The target is the C-terminal domain-containing part of the cell division protein FtsZ from Arcobacteraceae; the sequence used here may be just one domain of it. FtsZ is the bacterial relative of tubulin that assembles into a ring where the cell divides.

Target sequence: MNENIIVDDADYKTILSKGGRVERFSGSFHNNDSEESVLKPIMNDLKYAKGLLVKFTLSNEDLSLGDIEKFMIKINEITNKDAAIIFGVYYEDLKAGTFKCDILISGLPEN

The binder is a nanobody, a single antibody domain that reaches its target mainly through three loops, CDR1, CDR2 and CDR3.

Starting binder: DVQLVESGGGLVNPGGSLRLSCAASGRLSGLTTMGWFRQAPGKEREFVVAINGFGSIDDAVSLEGRFTISRDNAKNTVYLQINSLRPEDTAVYYCASSNKILIGVGPNEELYKYWGQGTLVTVSS

Here is the predicted structure of the unmutated complex.
Amino acid sequence: MNENIIVDDADYKTILSKGGRVERFSGSFHNNDSEESVLKPIMNDLKYAKGLLVKFTLSNEDLSLGDIEKFMIKINEITNKDAAIIFGVYYEDLKAGTFKCDILISGLPEN
Amino acid sequence: DVQLVESGGGLVNPGGSLRLSCAASGRLSGLTTMGWFRQAPGKEREFVVAINGFGSIDDAVSLEGRFTISRDNAKNTVYLQINSLRPEDTAVYYCASSNKILIGVGPNEELYKYWGQGTLVTVSS
């Protein structure tokens, strides 16, 4: 059985301490979706963010950490090089092959 | 419940080199961040270097590349290679691990859940 990588209050404090504008992103995806298609709605925000708290929730039927590793790598590649990024990983009874992604984005410039 | 055990400390001459090891037991994801901190007598503990499962390294700028971290996931072990040792490097060196995947927050001690008991490095003056 896969073990959760839990996000706690200290993690939220670290990310929210970056100040600036805060945005949230949530979505449900298949592990075969391309990194680009998953991240397209927030691509610009990632470029300017100072902090990210990224929560993946994986189908406990068939997914493991290795199945979503490509998304973590892509997030690291496109996100502001000075940003702090914290990943959490959870498992739930979801449809096979699917995962949820919830991202808190902080330190964004004002509109 | 992860346990971290450091080894490889000892007495060394200035200019010498030393390799520290930190073996982790228990369940620890290969993607979590592991790092090294040190505490010299009478000083606050300070960050040395960290590596995550993607190979990304976060190191203390003041140490100017004399400290190199590596990871052997098959042995669940990280290493700290210390070169060109100086008397001011004398400290207890601690291995630490988070239960999280961290980028850009390696120096933040409060994000490390598991800590070893430390290994003493003494550089003769």

Residues are numbered straight along each chain, not by an antibody scheme. Every structure here is modelled, and whenever we speak of tighter or weaker binding we mean a computed prediction, not a measurement.

In the starting model, CDR3 does most of the work. The binder's Ile101 and Ile103 pair backbone to backbone with the target's Phe87 and Ile85, on a strand, so the loop runs alongside that strand. Leu102 and Val105 rest on the target's Ile86 and Ala84. Lys100 forms salt bridges with the target's Asp8 and Asp11, and Leu111 touches Ala10. From the other loops, Leu31 (CDR1) and Phe54 (CDR2) cover a helix through the target's Leu65, Glu69, Met72 and Ile73.

Each step alters the running best, and its changes are kept only if the result is predicted to bind better. Try to guess each answer before reading on.

**Step 1: Gly104 to Asn**

Is Gly104 to Asn, in CDR3, tolerated without loss of affinity? Yes, and predicted affinity even improves, so Asn104 is carried forward. Glycine only grazes the target's Ala83 and Ala84. The asparagine side chain hydrogen-bonds to the backbone of the target's Lys81 and Ala83 and packs against Ala83. The likely reason is that a polar side chain now meets polar backbone groups that glycine, having no side chain, left unused. Elsewhere, the binder's Asn108 gains a hydrogen bond to Thr14, while Ile101 loses its contact with Ile5.

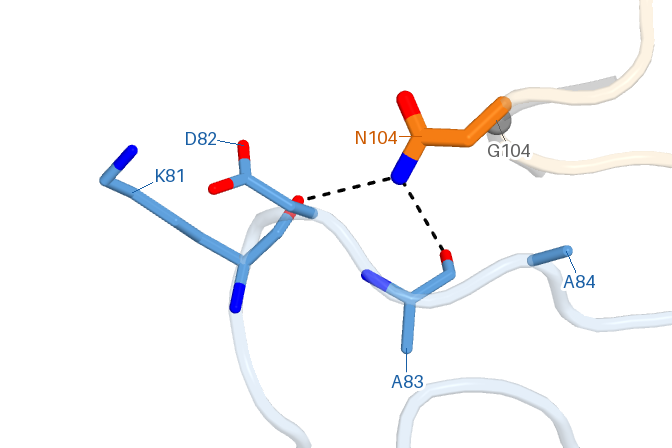
Gly104 to Asn in close-up, with the old side chain in gray, the new one in orange and the target's Lys81, Asp82, Ala83 and Ala84 in blue. Dashes in these pictures mark polar contacts in a single prediction; only those that persist from model to model count as bonds in the text.

**Step 2: Leu111 to Val**

Is complex formation with the target favoured or disfavoured by Leu111 to Val, near the end of CDR3? Neither; formation is predicted to be about unaffected, and Leu111 stays. Leucine packs on the target's Ala10, Asp11 and Thr14, whereas the shorter valine only brushes Asp11 and Thr14. Meanwhile the binder's Lys100 gains a hydrogen bond to the backbone of Ile6, and Ile101 regains Ile5. Those gains may offset the thinner packing.

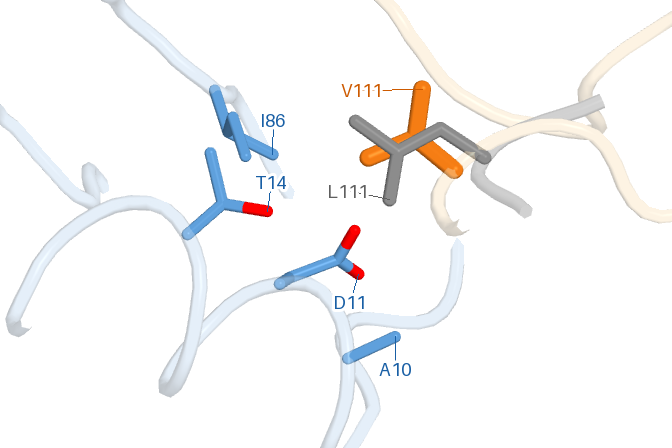
Leu111 to Val, shown with the target's Ala10, Asp11, Thr14 and Ile86.

**Step 3: Asn104 to Val**

With respect to the target, does the Asn104 to Val variant of the binder bind more tightly than the running best? No; binding is predicted to be far weaker, and Asn104 stays. Asparagine's side chain holds the backbone of the target's Lys81 and Ala83. Valine's placement is too uncertain in the model for its contacts to be read. Still, a hydrocarbon side chain cannot make those hydrogen bonds, which probably contributes to the loss.

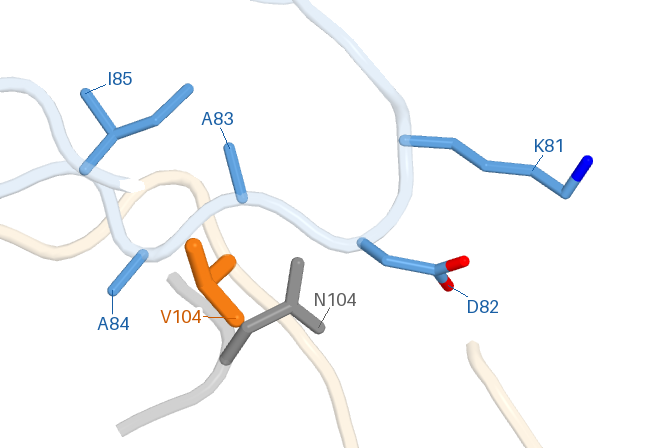
Asn104 to Val, shown with the target's Lys81, Asp82, Ala83, Ala84 and Ile85.

**Step 4: Lys100 to Arg**

Is Lys100 to Arg, at the start of the CDR3 contact stretch, tolerated without loss of affinity? Yes, tolerated, with predicted affinity about unchanged; Lys100 stays. Both side chains form salt bridges with the target's Asp8 and Asp11 and pack on Asp11 and Ile86. Both are positively charged, which presumably is what this acidic patch needs. The binder's Arg27 also gains a salt bridge with Glu3, without a clear benefit overall.

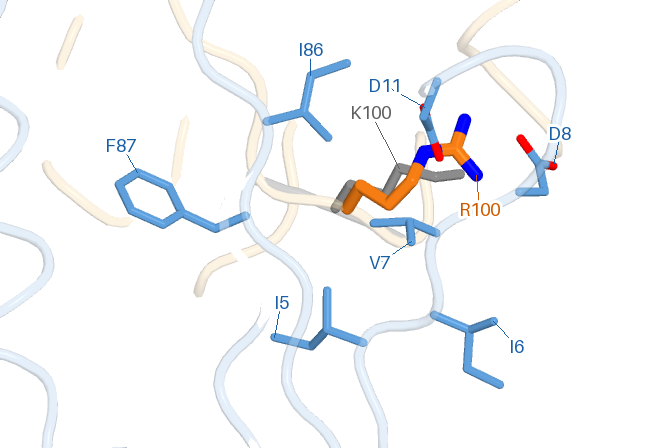
Lys100 to Arg, shown with the target's Ile5, Ile6, Val7, Asp8, Asp11, Ile86 and Phe87.

**Step 5: Asn104 to Leu**

Is complex formation with the target favoured or disfavoured by Asn104 to Leu? Strongly disfavoured, by prediction, so Asn104 stays. The asparagine's hydrogen bonds to the backbone of the target's Lys81 and Ala83 are again at stake, and the model cannot place the leucine reliably. As with valine, a larger greasy side chain offers nothing to replace those bonds, a plausible reason for the drop.

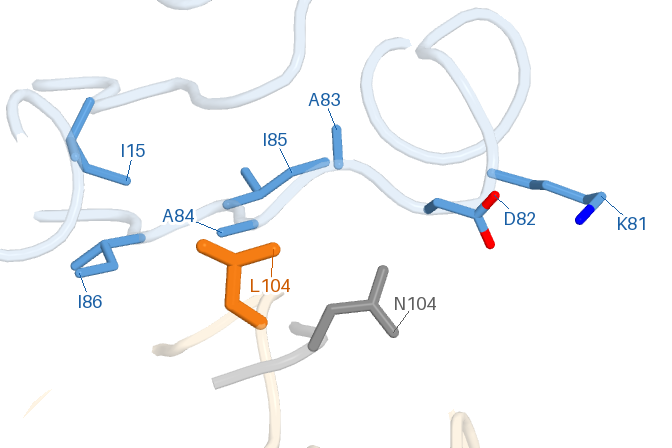
Asn104 to Leu, with the variant laid onto the earlier design's pose beside the target's Ile15, Lys81, Asp82, Ala83, Ala84, Ile85 and Ile86.

**Step 6: Ser56 to Val**

With respect to the target, does the Ser56 to Val variant of the binder bind more tightly than the running best? Yes, it is predicted to bind more tightly, and Val56 is carried forward. Ser56, in CDR2, has no lasting contact with the target; valine lightly touches Asn76. Elsewhere, the binder's Arg27 gains a salt bridge with Glu3 and Ile101 packs on Ile5 again. The new contact at position 56 is too slight to explain the gain by itself.

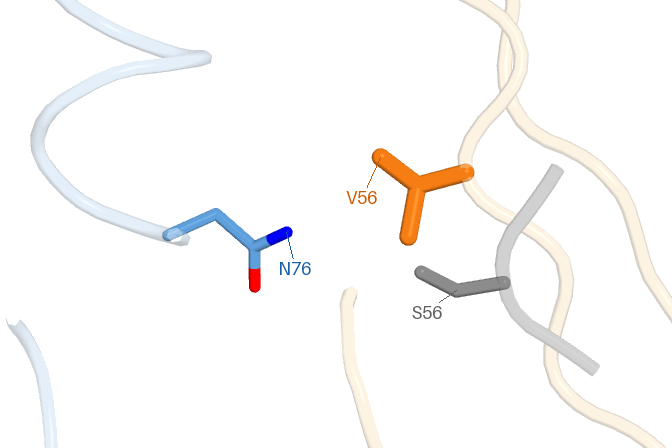
Ser56 to Val, shown with the target's Asn76.

**Step 7: Ile101 to Gln**

Is Ile101 to Gln, in the middle of CDR3, tolerated without loss of affinity? No, much of the predicted affinity is lost, and Ile101 stays. Isoleucine packs on the target's Ile5, Met72 and Phe87 and shares a backbone hydrogen bond with Phe87. Glutamine keeps only Ile5, and the whole pose shifts. Arg27 loses Glu3, while new contacts, including a salt bridge from the binder's Asp58 to Lys81, do not make up the difference. A polar side chain is probably a poor match for this mostly hydrophobic spot.

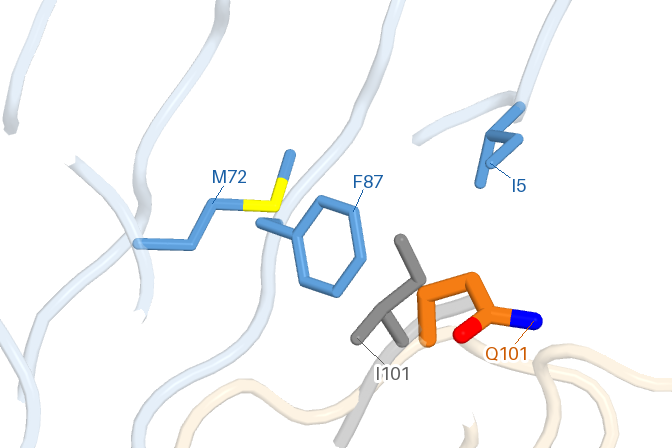
Ile101 to Gln, shown with the target's Ile5, Met72 and Phe87.

**Step 8: Arg27 to Tyr with Asn99 to Gln**

Is complex formation with the target favoured or disfavoured by Arg27 to Tyr (CDR1) together with Asn99 to Gln (CDR3)? Disfavoured, by prediction; both original residues stay. Tyrosine still packs on the target's Glu3 but, being uncharged, cannot keep arginine's salt bridge, a possible reason for the loss. At position 99, asparagine and glutamine alike only graze Ile5. Lys100 also loses its packing on Ile86. Because the changes came together, neither can be blamed alone.

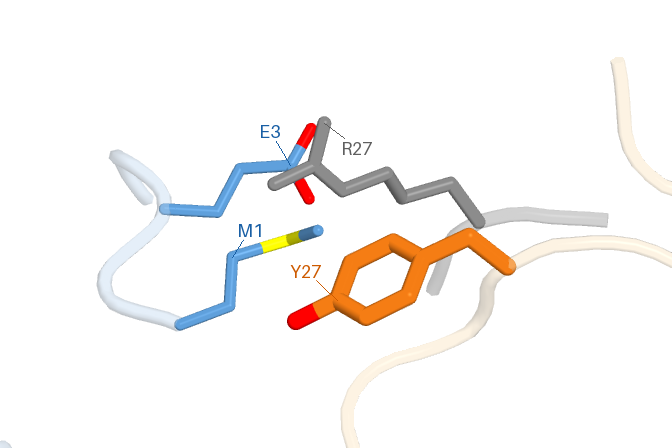
Arg27 to Tyr, shown with the target's Met1 and Glu3.

**Step 9: Ser29 to Gly with Lys100 to Leu**

With respect to the target, does the variant with Ser29 to Gly (CDR1) and Lys100 to Leu (CDR3) bind more tightly than the running best? No; binding is predicted to be far weaker, and neither change is kept. Ser29 packs on the target's Ile5, and Lys100 bridges to Asp8 and Asp11. Neither replacement is placed reliably in the model. Leucine has no charge to offer the two aspartates, which may well matter, but the pair does not separate its effect from that of Gly29.

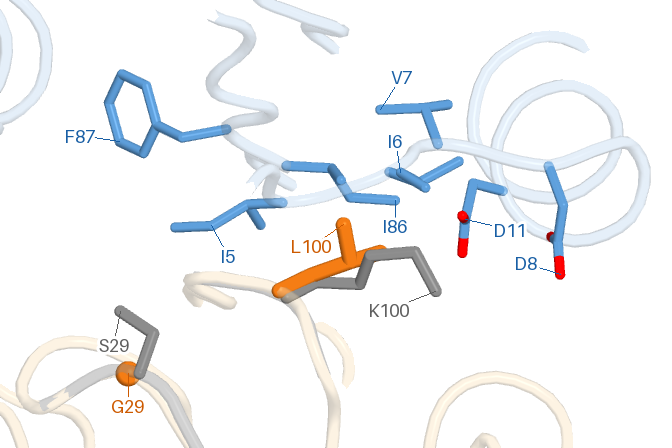
Lys100 to Leu and Ser29 to Gly, shown with the target's Ile5, Ile6, Val7, Asp8, Asp11, Ile86 and Phe87.

**Step 10: Ile103 to Gly**

Is Ile103 to Gly, in CDR3, tolerated without loss of affinity? No, predicted affinity is lost, and Ile103 stays. The backbone pairing with the target's Ile85 survives, but the side-chain packing on Asn76, Ile85 and Phe87 goes. Losing that hydrophobic surface is the likely cost. Phe54 picks up Phe87 and Ile101 picks up Leu65, evidently without full compensation.

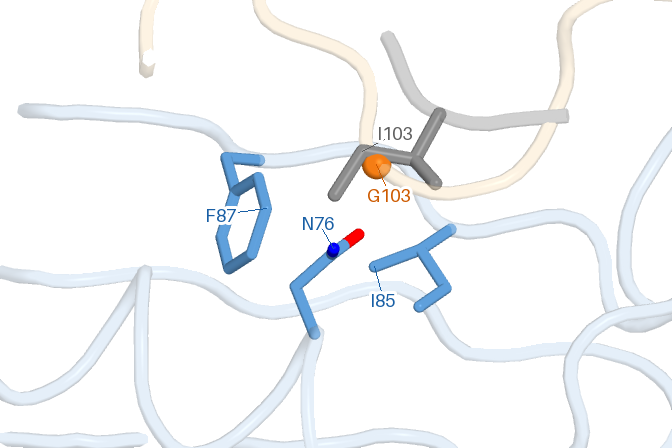
Ile103 to Gly, shown with the target's Asn76, Ile85 and Phe87.

**Step 11: Ile103 to Met**

Is complex formation with the target favoured or disfavoured by Ile103 to Met? Strongly disfavoured, by prediction, so Ile103 stays. Yet methionine packs on the same target residues, Asn76, Ile85 and Phe87, and keeps the backbone pairing with Ile85. The contacts do not explain this result. It does warn that being hydrophobic is not enough at this position.

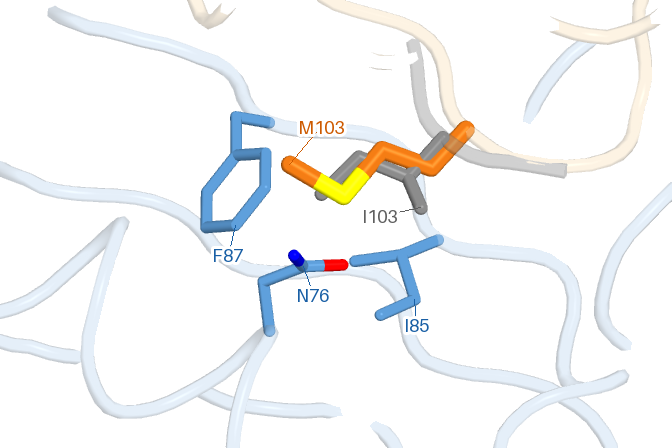
Ile103 to Met, shown with the target's Asn76, Ile85 and Phe87.

**Step 12: Asn104 to Ser**

With respect to the target, does the Asn104 to Ser variant of the binder bind more tightly than the running best? No; binding is predicted to be far weaker, and Asn104 stays. Asparagine hydrogen-bonds to the backbone of the target's Lys81 and Ala83 and packs on Asp82 and Ala83, while serine's position is unclear in the model. Serine is polar too, but shorter, so it may fail to reach the same partners.

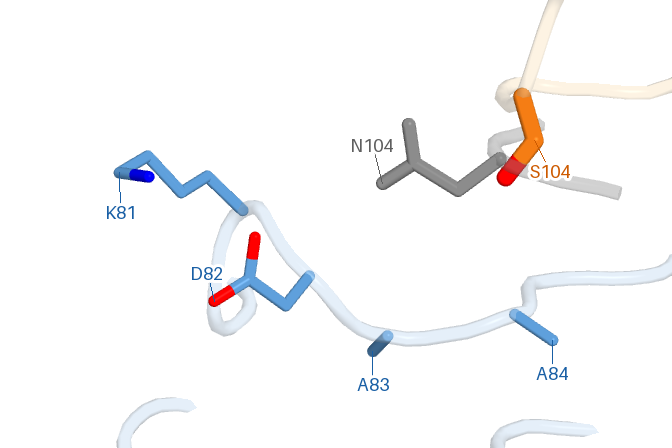
Asn104 to Ser, shown with the target's Lys81, Asp82, Ala83 and Ala84.

**Step 13: Ile101 to Val with Glu110 to Gly**

Is the pair Ile101 to Val and Glu110 to Gly, both in CDR3, tolerated without loss of affinity? Yes, and predicted affinity even improves; both changes are carried forward. Valine, still hydrophobic, keeps the packing on the target's Ile5 and Phe87 and the backbone pairing with Phe87. It gives up Met72, which the binder's Leu31 now covers. Glu110 merely grazed Thr14, and Gly110 touches nothing steadily. Lys100 gains a hydrogen bond to the backbone of Ile6. Which change brings the benefit is unresolved.

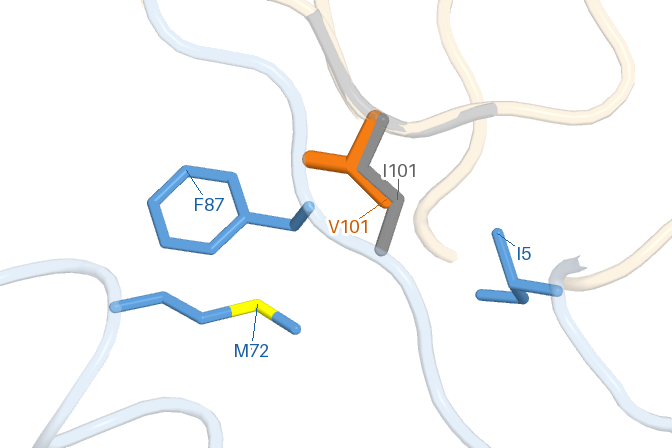
Ile101 to Val, shown with the target's Ile5, Met72 and Phe87.

**Step 14: Phe54 to Leu with Asn99 to Phe**

Is complex formation with the target favoured or disfavoured by Phe54 to Leu (CDR2) together with Asn99 to Phe (CDR3)? Strongly disfavoured, by prediction; neither change is kept. Phe54 packs on the target's Glu69, Met72 and Ile73, and Asn99 lightly touches Ile5 and Ile6. Neither new side chain is placed reliably, so this step alone cannot say which change does the harm.

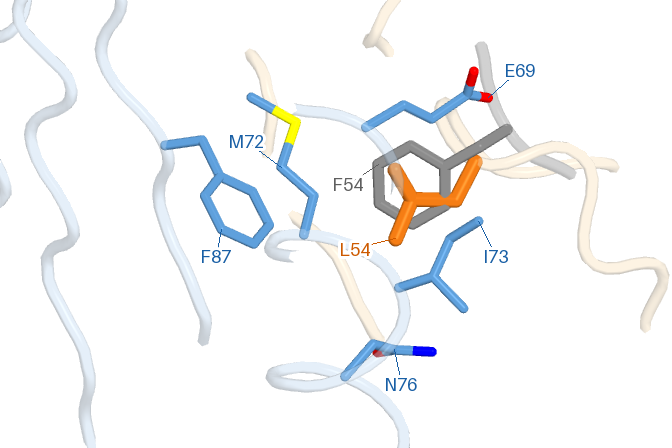
Phe54 to Leu, shown with the target's Glu69, Met72, Ile73, Asn76 and Phe87.

**Step 15: Asn99 to Phe**

With respect to the target, does the Asn99 to Phe variant of the binder bind more tightly than the running best? No; binding is predicted to be far weaker, and Asn99 stays. This change is therefore damaging without any help from position 54. Asparagine makes only light contact with the target's Ile5 and Ile6, and the phenylalanine cannot be placed with confidence. Its much larger bulk may be hard to accommodate there.

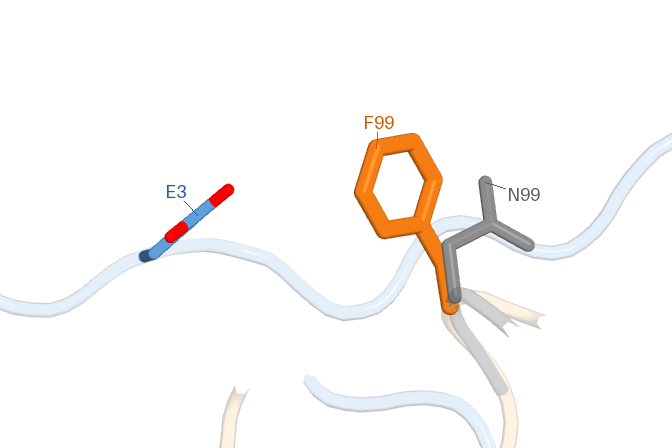
Asn99 to Phe, shown with the target's Glu3.

**Step 16: Phe54 to Leu**

Is Phe54 to Leu tolerated without loss of affinity? Yes, tolerated, with predicted affinity about unchanged; Phe54 stays. Leucine keeps the packing on the target's Glu69 and Met72 but drops Ile73, and Lys100 loses its hydrogen bond to the backbone of Ile6. Hydrophobic contact with the helix seems to suffice here, with or without an aromatic ring.

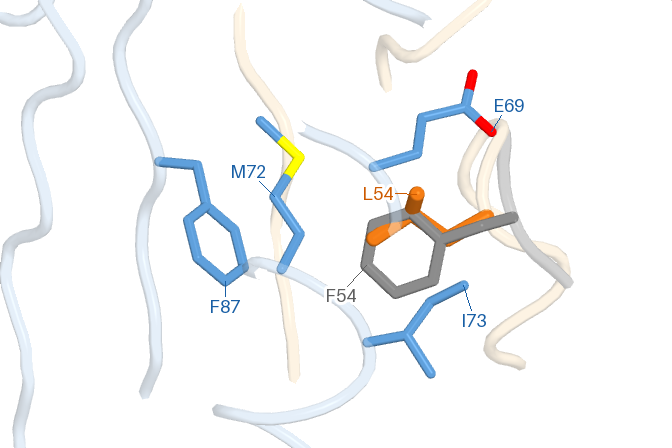
Phe54 to Leu, shown with the target's Glu69, Met72, Ile73 and Phe87.

**Step 17: Asn99 to Phe with Gly106 to Pro**

Is complex formation with the target favoured or disfavoured by Asn99 to Phe together with Gly106 to Pro, both in CDR3? Strongly disfavoured, by prediction, and neither change is kept. Phe99 just grazes the target's Ile5, and position 106 has no steady contact before or after. Nearby, Ile103 loses Phe87 and Val105 moves from Ala84 to Ile86. Phe99 is already harmful alone, so the proline's own effect stays unknown.

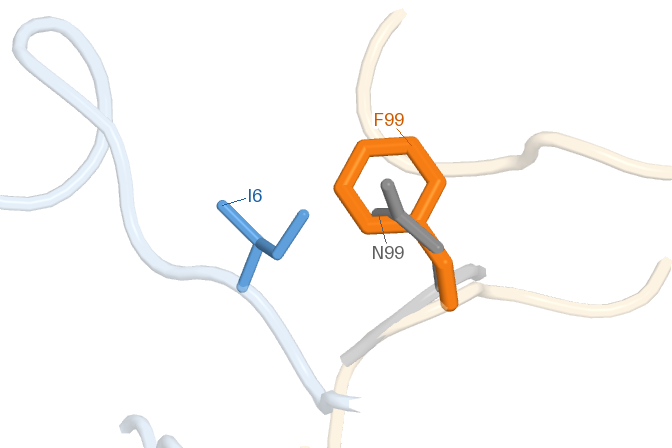
Asn99 to Phe, shown with the target's Ile6.

**Where the design ends up**

The overall best is the running best left by step 13, carrying Asn104, Val56, Val101 and Gly110. It is predicted to bind far better than the starting design.

Final binder: DVQLVESGGGLVNPGGSLRLSCAASGRLSGLTTMGWFRQAPGKEREFVVAINGFGVIDDAVSLEGRFTISRDNAKNTVYLQINSLRPEDTAVYYCASSNKVLINVGPNEGLYKYWGQGTLVTVSS

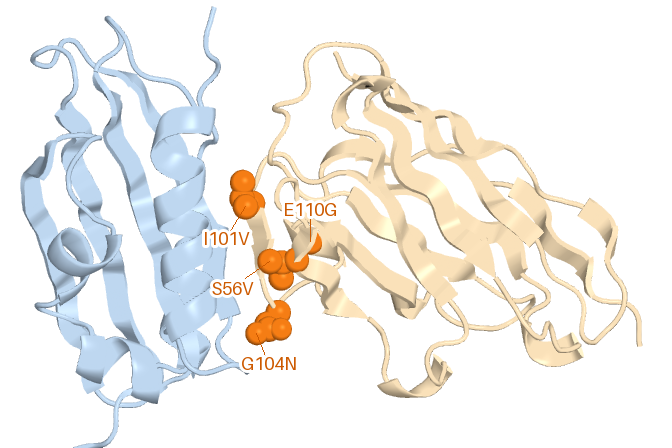
The whole final complex, with the target in pale blue, the binder in pale orange and the side chains that differ from the start as orange spheres.

**What this target wants from a binder**

The predictions favor a CDR3 that lies along the target's Ala84 to Phe87 strand, pairing by backbone at positions 101 and 103. Position 101 wants a compact hydrophobic side chain: glutamine fails badly, while valine does well, though it was tested only alongside Gly110. Position 103 favors isoleucine, since both glycine and methionine do worse. Leu102 and Val105 add hydrophobic contact but were never varied.

Position 104 calls for asparagine, reaching the backbone of the target's Lys81 and Ala83. Glycine is weaker, and valine, leucine and serine are far worse than asparagine. Position 100 suits a positive charge facing Asp8 and Asp11, with lysine and arginine about equal; leucine failed, but in company with Gly29. A positive charge at position 27, near Glu3, may help in the same way, though that too was tested only in a pair.

On the helix side, position 54 needs a hydrophobic side chain, and phenylalanine or leucine will do. Position 111 accepts leucine or valine, and valine beats serine at position 56. Above all, avoid phenylalanine at position 99, which fails in every combination tried, and avoid greasy replacements at position 104.